# Tuning a minibinder against a bacterial HIT family protein

The target is a bacterial HIT family protein: MHQGNILKDEEVTSSYQPGCLFCELPADKFEVLDENELCMTLHDNYPVSDGHCLIVPRRHVSDYFEMNPAEIDAANRLMHRARERLRADDPSITGFNIGTNAGKSAGQSVFHAHIHFIPRRDGDQQDPQGGVRKIFPEKAKYRR

The starting binder is: SEEERRRLEADLRDAQFYARRIEELQRRAKTDPEAAEKAKRRNYNEATYERTLAEIAELRRRLA

Folding the sequences together gives this model.
Amino acid sequence: MHQGNILKDEEVTSSYQPGCLFCELPADKFEVLDENELCMTLHDNYPVSDGHCLIVPRRHVSDYFEMNPAEIDAANRLMHRARERLRADDPSITGFNIGTNAGKSAGQSVFHAHIHFIPRRDGDQQDPQGGVRKIFPEKAKYRR
Amino acid sequence: SEEERRRLEADLRDAQFYARRIEELQRRAKTDPEAAEKAKRRNYNEATYERTLAEIAELRRRLA
């Protein structure tokens, strides 16, 4: 009876993948900024702006579309709290980009769902118009 | 509205969950150096705890 009950729990839920950074959350690699029952807010180790964080479900699901409605709602609540706390701590924050990469063609490289939450400040980019459309930089701006 | 009340109730449950997680880690940190380092890296500190308690109080006030 020395078998790992952890392994049985992981197998039963299909909610854990050994070797996945977001399932294991190695303490030397991730800072947990916030959490609720279903999701966590993690500092992004490669931030593109001060306060850039990730909203991540605890359950191992491959991308955003595999998250269930309760997980989506829990992630949304963490994003609202992150917005409020970040703006309270840094009044220079004037906007946010929110996005997720689903699939290799969209640039996903870790196949555990995660939502990028990126604070924006006036002047932090020379030409911010287009926002997430800049993933196709030649088409990012609206032209007449 | 009923939808707004349900959202506030969910926010309250979340804040209470987070406060309990901070308490647990801070308690462990008093005798466990690994937990103390983890608390520091996870922003589980007195200021964060006090902010969370203030949020709980405000949410309760709005739900009253």

Every structure and outcome here is a computed prediction, and none has been tested in the lab.

1. For Ala10Asp + Glu55Trp, the predicted strength of binding holds about level. In the binder's first helix, Asp10 rests against the target's Arg77, as alanine did. In the third helix, Trp55 gives up a salt bridge to the target's Arg85 and lies against Arg81, while the binder's Arg51 loses its bridge to the target's Asp89. The new packing may offset the lost charge pairs. The starting design remains the parent, the best so far.

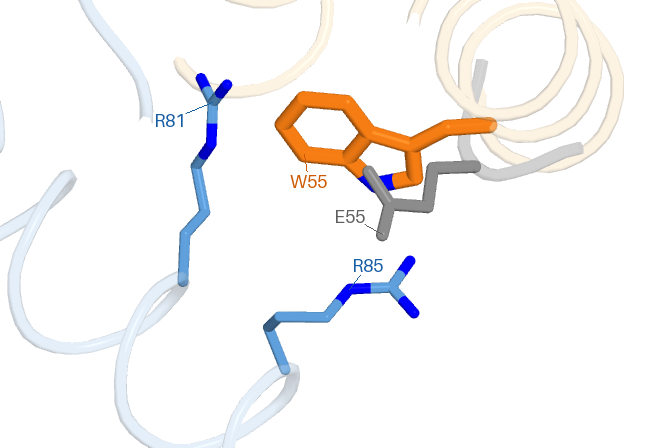
Glu55Trp beside the target's Arg81 and Arg85, with the old side chain in gray, the new one in orange and target residues in blue. Here and below, any dashes link polar atoms that lie close in one sampled model; some don't hold up in repeat predictions, and the text doesn't count them.

2. For Glu46Pro + Thr48Arg, modelled binding is roughly steady. Both sit in the third helix, where neither original residue has a lasting target contact. Pro46 adds none, but Arg48 reaches the target's Glu31 to form a salt bridge. Meanwhile, the binder's Tyr44 loses its hydrogen bond to the target's Glu35, so gain and loss may cancel. The parent stays.

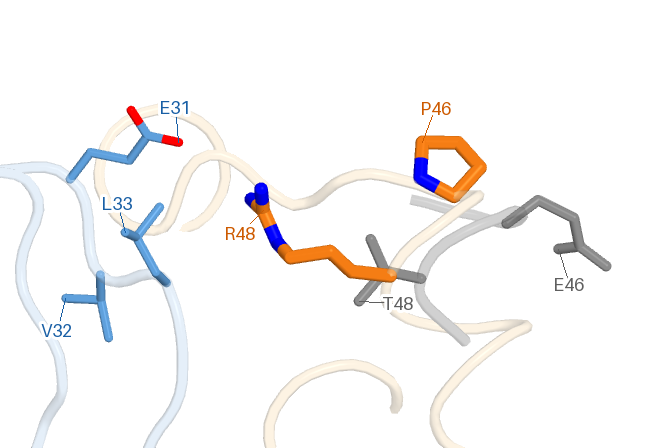
Thr48Arg and Glu46Pro, with the target's Glu31, Val32 and Leu33.

3. As a variant of the parent, Asp14Glu + Glu55Asn is predicted to be a far weaker binder, with no reliable docking position. The parent's Asp14, in the first helix, nestles against the target's Asn36 and Arg77, hydrogen-bonding to one and pairing charges with the other. Glutamate keeps the charge but may be too long for that arrangement. Asn55 also gives up the charge that paired with the target's Arg85, so the blame is not isolated. Both are discarded.

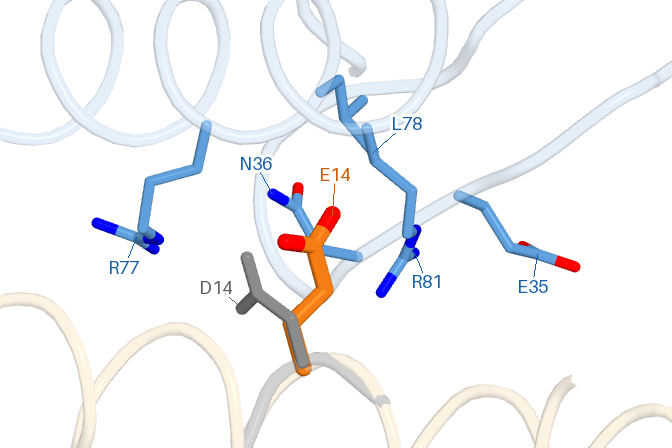
Asp14Glu overlaid on the parent's pose, near the target's Asn36, Arg77 and Arg81.

4. The Arg21Val + Arg42Phe variant is expected to associate much less readily than the parent, and its placement is uncertain. Arg21, in the first helix, had formed a salt bridge with the target's Glu35, which valine cannot do. Arg42, in the binder's loop, had leaned on the target's Val32. Removing two positive charges near an acidic stretch of the target is a plausible cause, and neither mutation is kept.

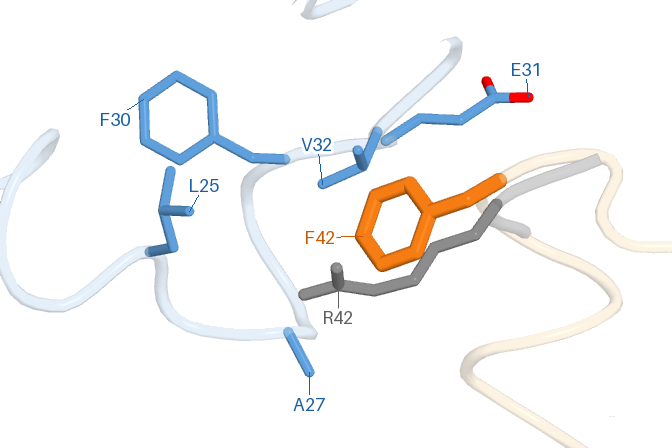
Arg42Phe superimposed on the parent's pose, with the target's Phe30, Glu31 and Val32.

5. Bearing Ala15Thr + Phe17Ser, the binder is predicted to bind far less strongly and finds no dependable pose. Both are first-helix positions. Ala15 only grazes the target's Arg81, whereas the Phe17 ring spreads across the target's Glu35, Asn36 and Glu37. Serine is too small to cover that surface, making it the likelier culprit. The parent is unchanged.

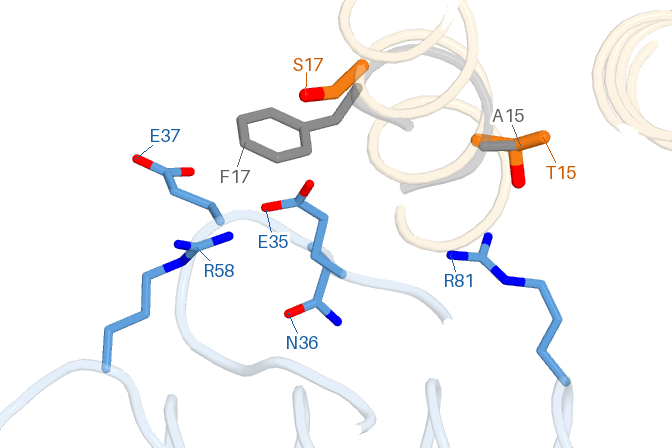
Phe17Ser and Ala15Thr placed on the parent's pose, near the target's Glu35, Asn36, Glu37 and Arg81.

6. After Phe17Asn + Arg42Val, the computed affinity is much lower, again without a trustworthy bound structure. Asparagine offers polar groups to the target's Glu35 to Glu37 stretch but lacks the ring's broad face. Val42 shortens the side chain that met the target's Val32 and removes its charge. Either could be responsible, and both are dropped.

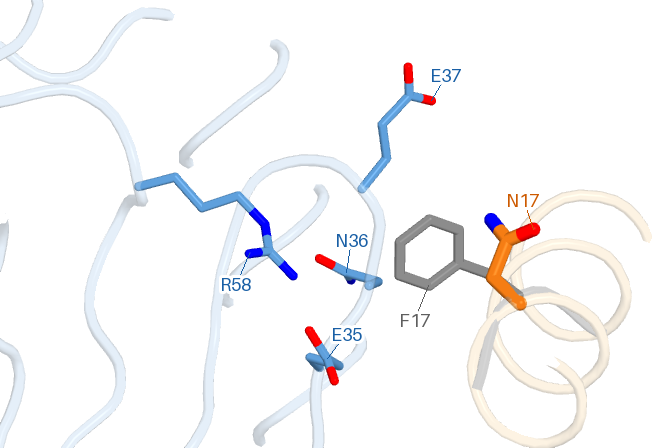
Phe17Asn overlaid on the parent's pose, beside the target's Glu35, Asn36, Glu37 and Arg58.

7. For Phe17His + Glu55Asn, the predicted strength of binding shrinks. The binder adopts a different pose, in which His17 has no stable target contact. Asn55 merely brushes the target's Asp34 and Arg81, in place of the old bridge to Arg85. A smaller, more polar ring seems a poor substitute for phenylalanine, although the second mutation clouds that reading. The parent stands.

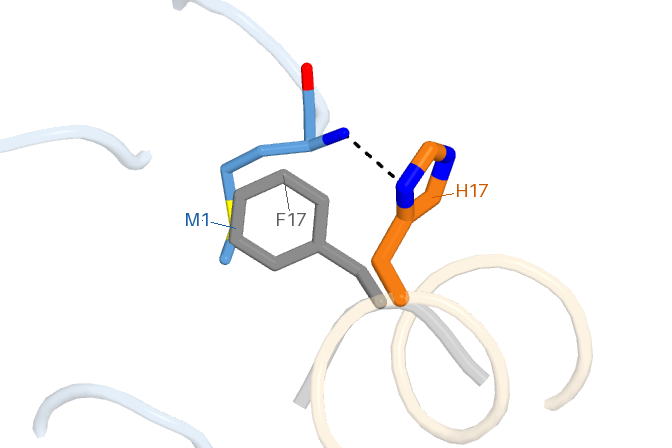
Phe17His with the old binder laid onto the new pose, and the target's Met1.

8. For Arg21Lys + Arg51Ser, modelled binding is essentially steady. Lys21 still lies against the target's Glu35, but without the salt bridge. Ser51, in the third helix, loses touch with the target, shedding both an attraction to Asp89 and a close approach to the like-charged Arg85. Those effects may balance, and neither arginine's salt bridge looks essential. The variant is not adopted.

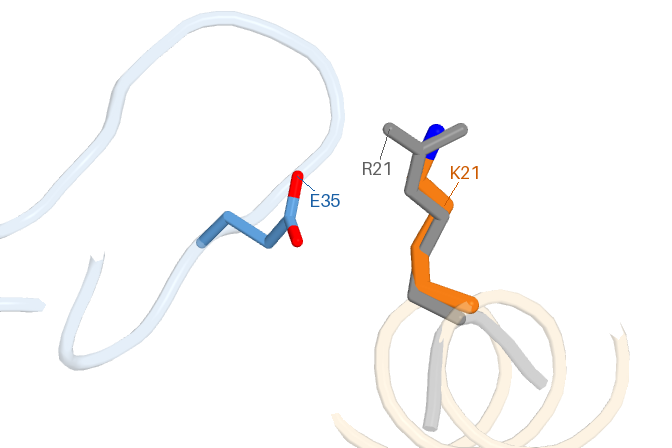
Arg21Lys next to the target's Glu35.

9. As a variant of the parent, Arg41Gln + Asn43Phe is a weaker binder in the prediction. In the loop, Gln41 loses arginine's contact with the target's Ala27 and only skims Glu31. Asn43 had lightly touched the target's Glu31 and Val32, while Phe43 covers Val32 through Glu35. However, the binder's Arg42 lets go of the target's Val32, and its Tyr18 and Tyr44 lose contacts with the target's Glu35. The ring appears to displace its neighbors, and the pair is set aside.

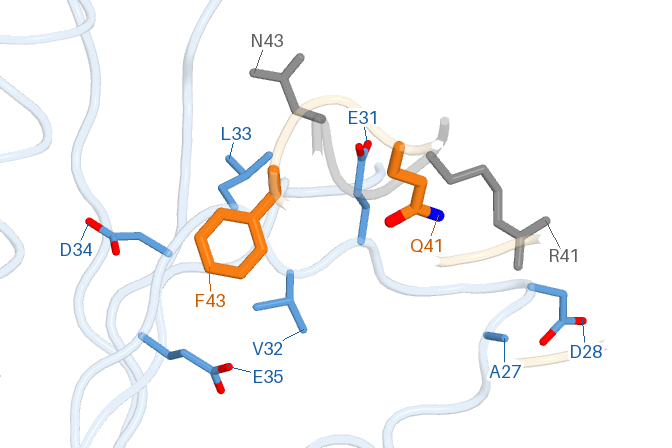
Asn43Phe and Arg41Gln, with the target's Ala27 and the stretch from Glu31 to Glu35.

10. The Tyr18Asp + Glu55Arg variant is expected to associate about as readily as the parent. Tyr18, in the first helix, had hydrogen-bonded to the backbone of the target's Leu33 and rested on Asp34 and Glu35. Asp18 instead pairs with the target's Arg81, while Arg55 makes no lasting contact. The pose shifts, and the binder's Arg41 and Arg42 gain bridges to the target's Glu31 and Glu35, respectively. This may compensate for Asp14 losing its hold on the target's Asn36. The parent carries on.

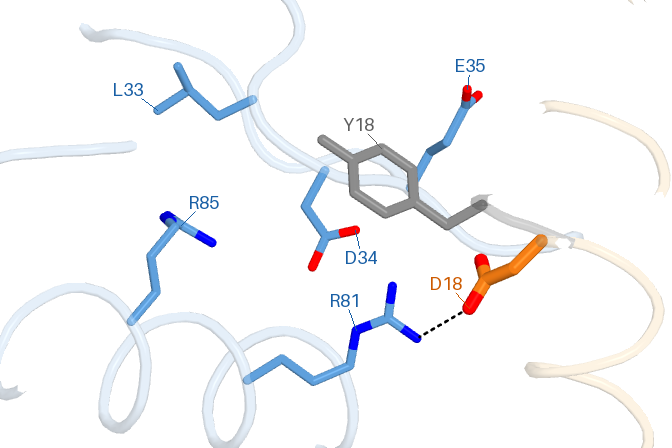
Tyr18Asp among the target's Leu33, Asp34, Glu35, Arg81 and Arg85.

11. Bearing Asp11Phe + Asn43Gly, the binder is predicted to bind more strongly. Asp11, in the first helix, had only grazed the target's Arg77 and Arg81. Phe11 settles against Arg77 and His80 on that target helix, whose flat side-chain groups suit an aromatic ring. Gly43 keeps just a faint contact with the target's Glu31 and may let the loop fit more easily. Their contributions cannot be separated, and both enter the new parent.

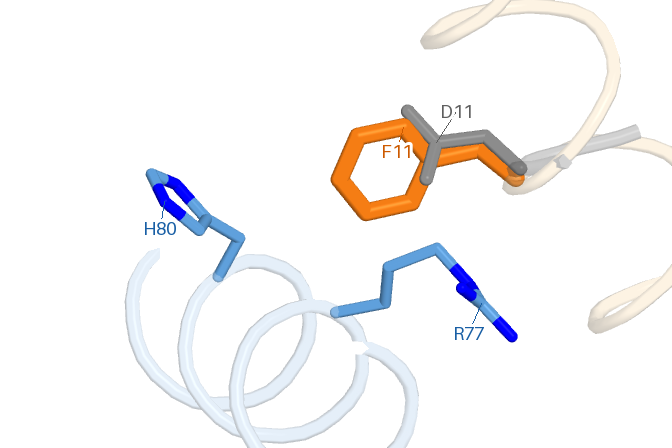
Asp11Phe with the target's Arg77 and His80.

12. After Ala10Val + Phe11Met, the computed affinity is lower. Val10 keeps alanine's contact with the target's Arg77, but Met11 fails to hold the ring's place on Arg77 and His80. The binder's Arg51 and Glu55 also lose their bridges to the target's Asp89 and Arg85. This suggests that position 11 benefits from a flat ring more than a flexible hydrophobic chain. The parent keeps Ala10 and Phe11.

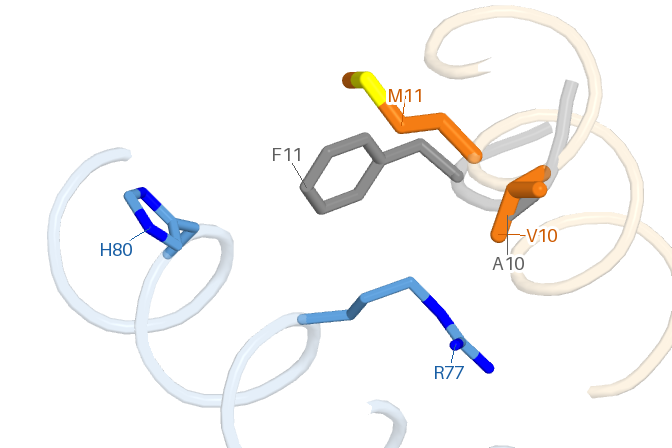
Phe11Met and Ala10Val beside the target's Arg77 and His80.

13. For Tyr18Leu + Gln26Arg, the predicted strength of binding grows. Leu18 surrenders tyrosine's hydrogen bond to the target's Leu33 and only lightly touches Asp34, Glu35, Arg81 and Arg85. Position 26, later in the first helix, has no persistent target contact before or after. The binder's Tyr44 gains packing against the target's Glu35, perhaps using the freed space, though the contacts do not fully explain the gain. Both mutations join the parent.

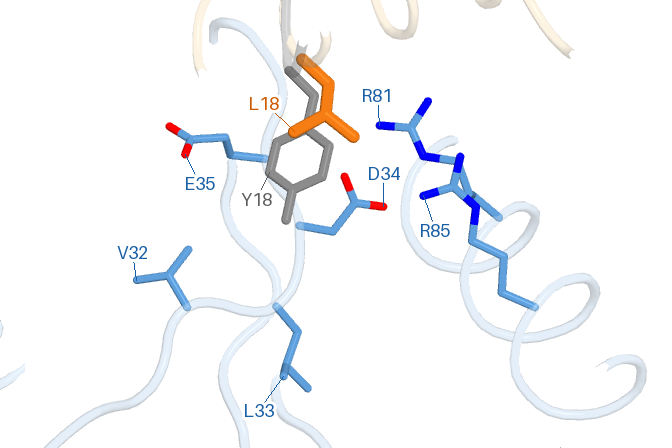
Tyr18Leu, with the target's Leu33, Asp34, Glu35, Arg81 and Arg85.

14. For Gly43Asp + Thr52Val, modelled binding is far lower. In this parent, Gly43 makes a backbone-to-backbone hydrogen bond with the target's Val32, whereas Asp43 only skims Val32 and Leu33. Val52, in the third helix, lacks threonine's hydroxyl and loses the hydrogen bond to the target's Arg85. The pose shifts, pulling the binder's Phe11 off the target's His80 and breaking the hydrogen bond from Asp14 to the target's Asn36. Either mutation could start this slippage, and neither is retained.

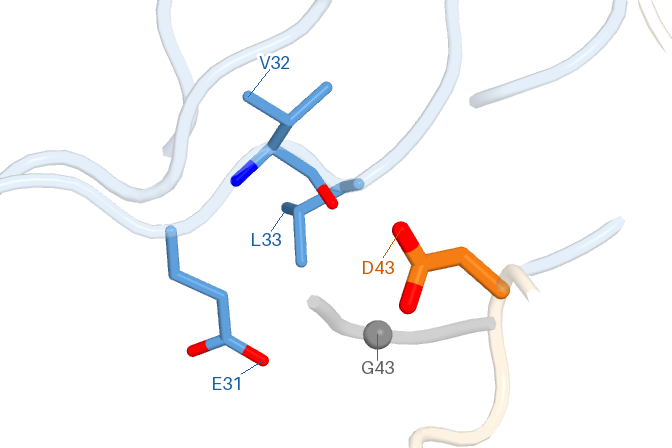
Gly43Asp near the target's Glu31, Val32 and Leu33.

15. As a variant of the parent, Glu24Asp + Tyr44Phe is predicted to be a stronger binder. Position 24, in the first helix, has no steady target contact either way. Tyr44 had lain along the target's Leu33 to Glu35 and hydrogen-bonded to Glu35. Without the hydroxyl, Phe44 moves onto the target's nonpolar Val32. The binder's Arg42 moves from there to the target's Leu33 and gains a backbone hydrogen bond with Glu31, which the binder's Arg41 now also leans on. A better-seated loop is the likely explanation, and this becomes the parent.

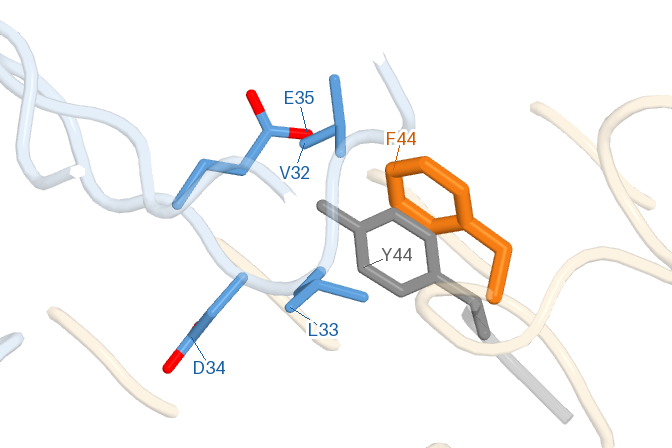
Tyr44Phe alongside the target's Val32, Leu33, Asp34 and Glu35.

16. The Gly43Val + Glu55Gln variant is expected to associate less readily than the parent. Val43 presses on the target's Val32 and Leu33, which glycine only brushed, but the binder's Phe44 loses its place on Val32. Gln55 trades salt bridges with the target's Arg81 and Arg85 for a hydrogen bond to Arg81. As in round 9, added bulk at 43 seems to cost a neighbor its contact, though the lost charge may matter too. Both are dropped.

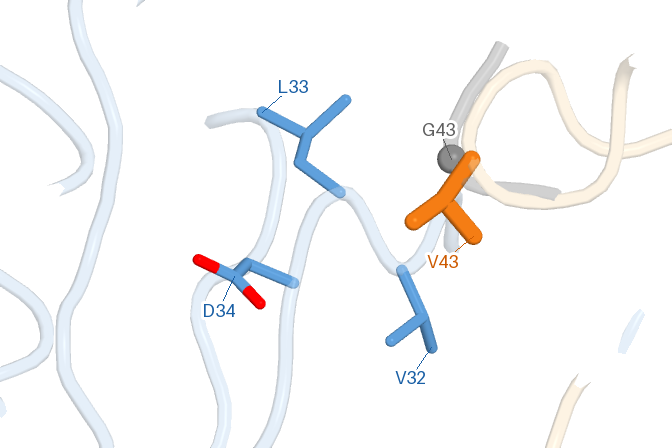
Gly43Val with the target's Val32, Leu33 and Asp34.

17. Bearing Asp14Arg + Glu55Ala, the binder is predicted to bind far less strongly, and no convincing pose emerges. Arg14 puts a long, positive side chain where aspartate engaged the target's Asn36 and Arg77, probably turning attraction into repulsion. Ala55 cannot bridge to the target's Arg81 or Arg85. Since position 55 tolerated replacement in rounds 1 and 10, position 14 is the stronger suspect. The parent stays.

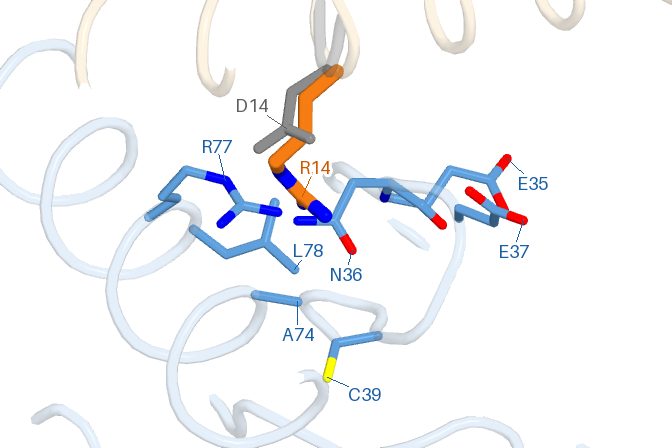
Asp14Arg superimposed on the parent's pose, near the target's Asn36, Ala74, Arg77 and Leu78.

18. After Arg13Lys + Thr48Gln, the computed affinity is lower. Lys13, in the first helix, grazes the target's Glu37, where arginine had no steady contact. Gln48 keeps threonine's faint touch on the target's Arg85 and adds one on Leu33. Further along, the binder's Thr52 and Arg51 lose their hold on the target's Arg85 and Asp89. The third helix seems to be unsettled, though the mutated residues' own contacts do not show why. Neither is kept.

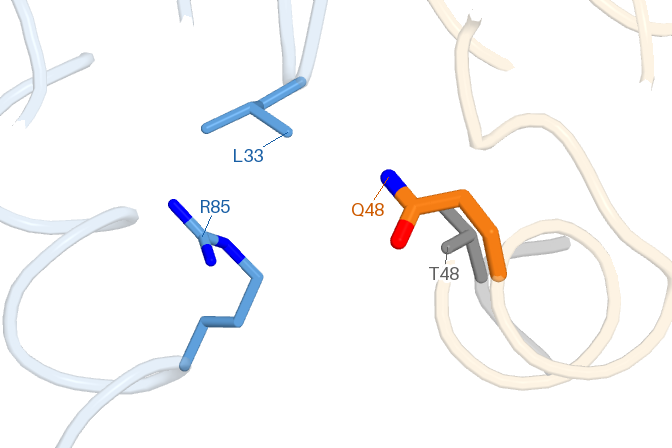
Thr48Gln with the target's Leu33 and Arg85.

The best design comes from round 15 and carries Asp11Phe + Tyr18Leu + Glu24Asp + Gln26Arg + Asn43Gly + Tyr44Phe. It is predicted to bind far better than the starting design, with a confidently modelled interface.

Its sequence is: SEEERRRLEAFLRDAQFLARRIEDLRRRAKTDPEAAEKAKRRGFNEATYERTLAEIAELRRRLA

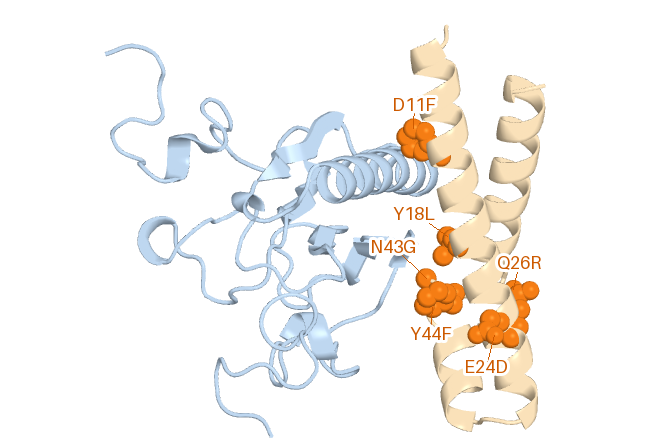
The final complex, with the target in pale blue, the binder in pale orange and side chains that differ from the start as orange spheres.

What does this target want from a binder? The mutations all came in pairs, so each preference is an inference. On the binder's first helix, the predictions favor a short acid at 14 for the target's Asn36 and Arg77, flanked by aromatic rings: Phe11 against the target's Arg77 and His80, and Phe17 across Glu35 to Glu37. A long, positive side chain at 21 suits the target's Glu35, and leucine serves at 18 without tyrosine's hydrogen bond.

In the loop, they favor arginines at 41 and 42 beside the target's Glu31, glycine at 43, and phenylalanine at 44 on the target's Val32. On the third helix, the hydroxyl of Thr52 and the acid of Glu55 complement the target's Arg85, with Glu55 also reaching Arg81, although positions 51 and 55 show some tolerance.

The predictions argue against lengthening Asp14 or reversing its charge, giving up the phenylalanine at 11 or 17, putting a hydrophobic residue at 42, and adding bulk at 43, where a new contact can cost the neighboring residues theirs.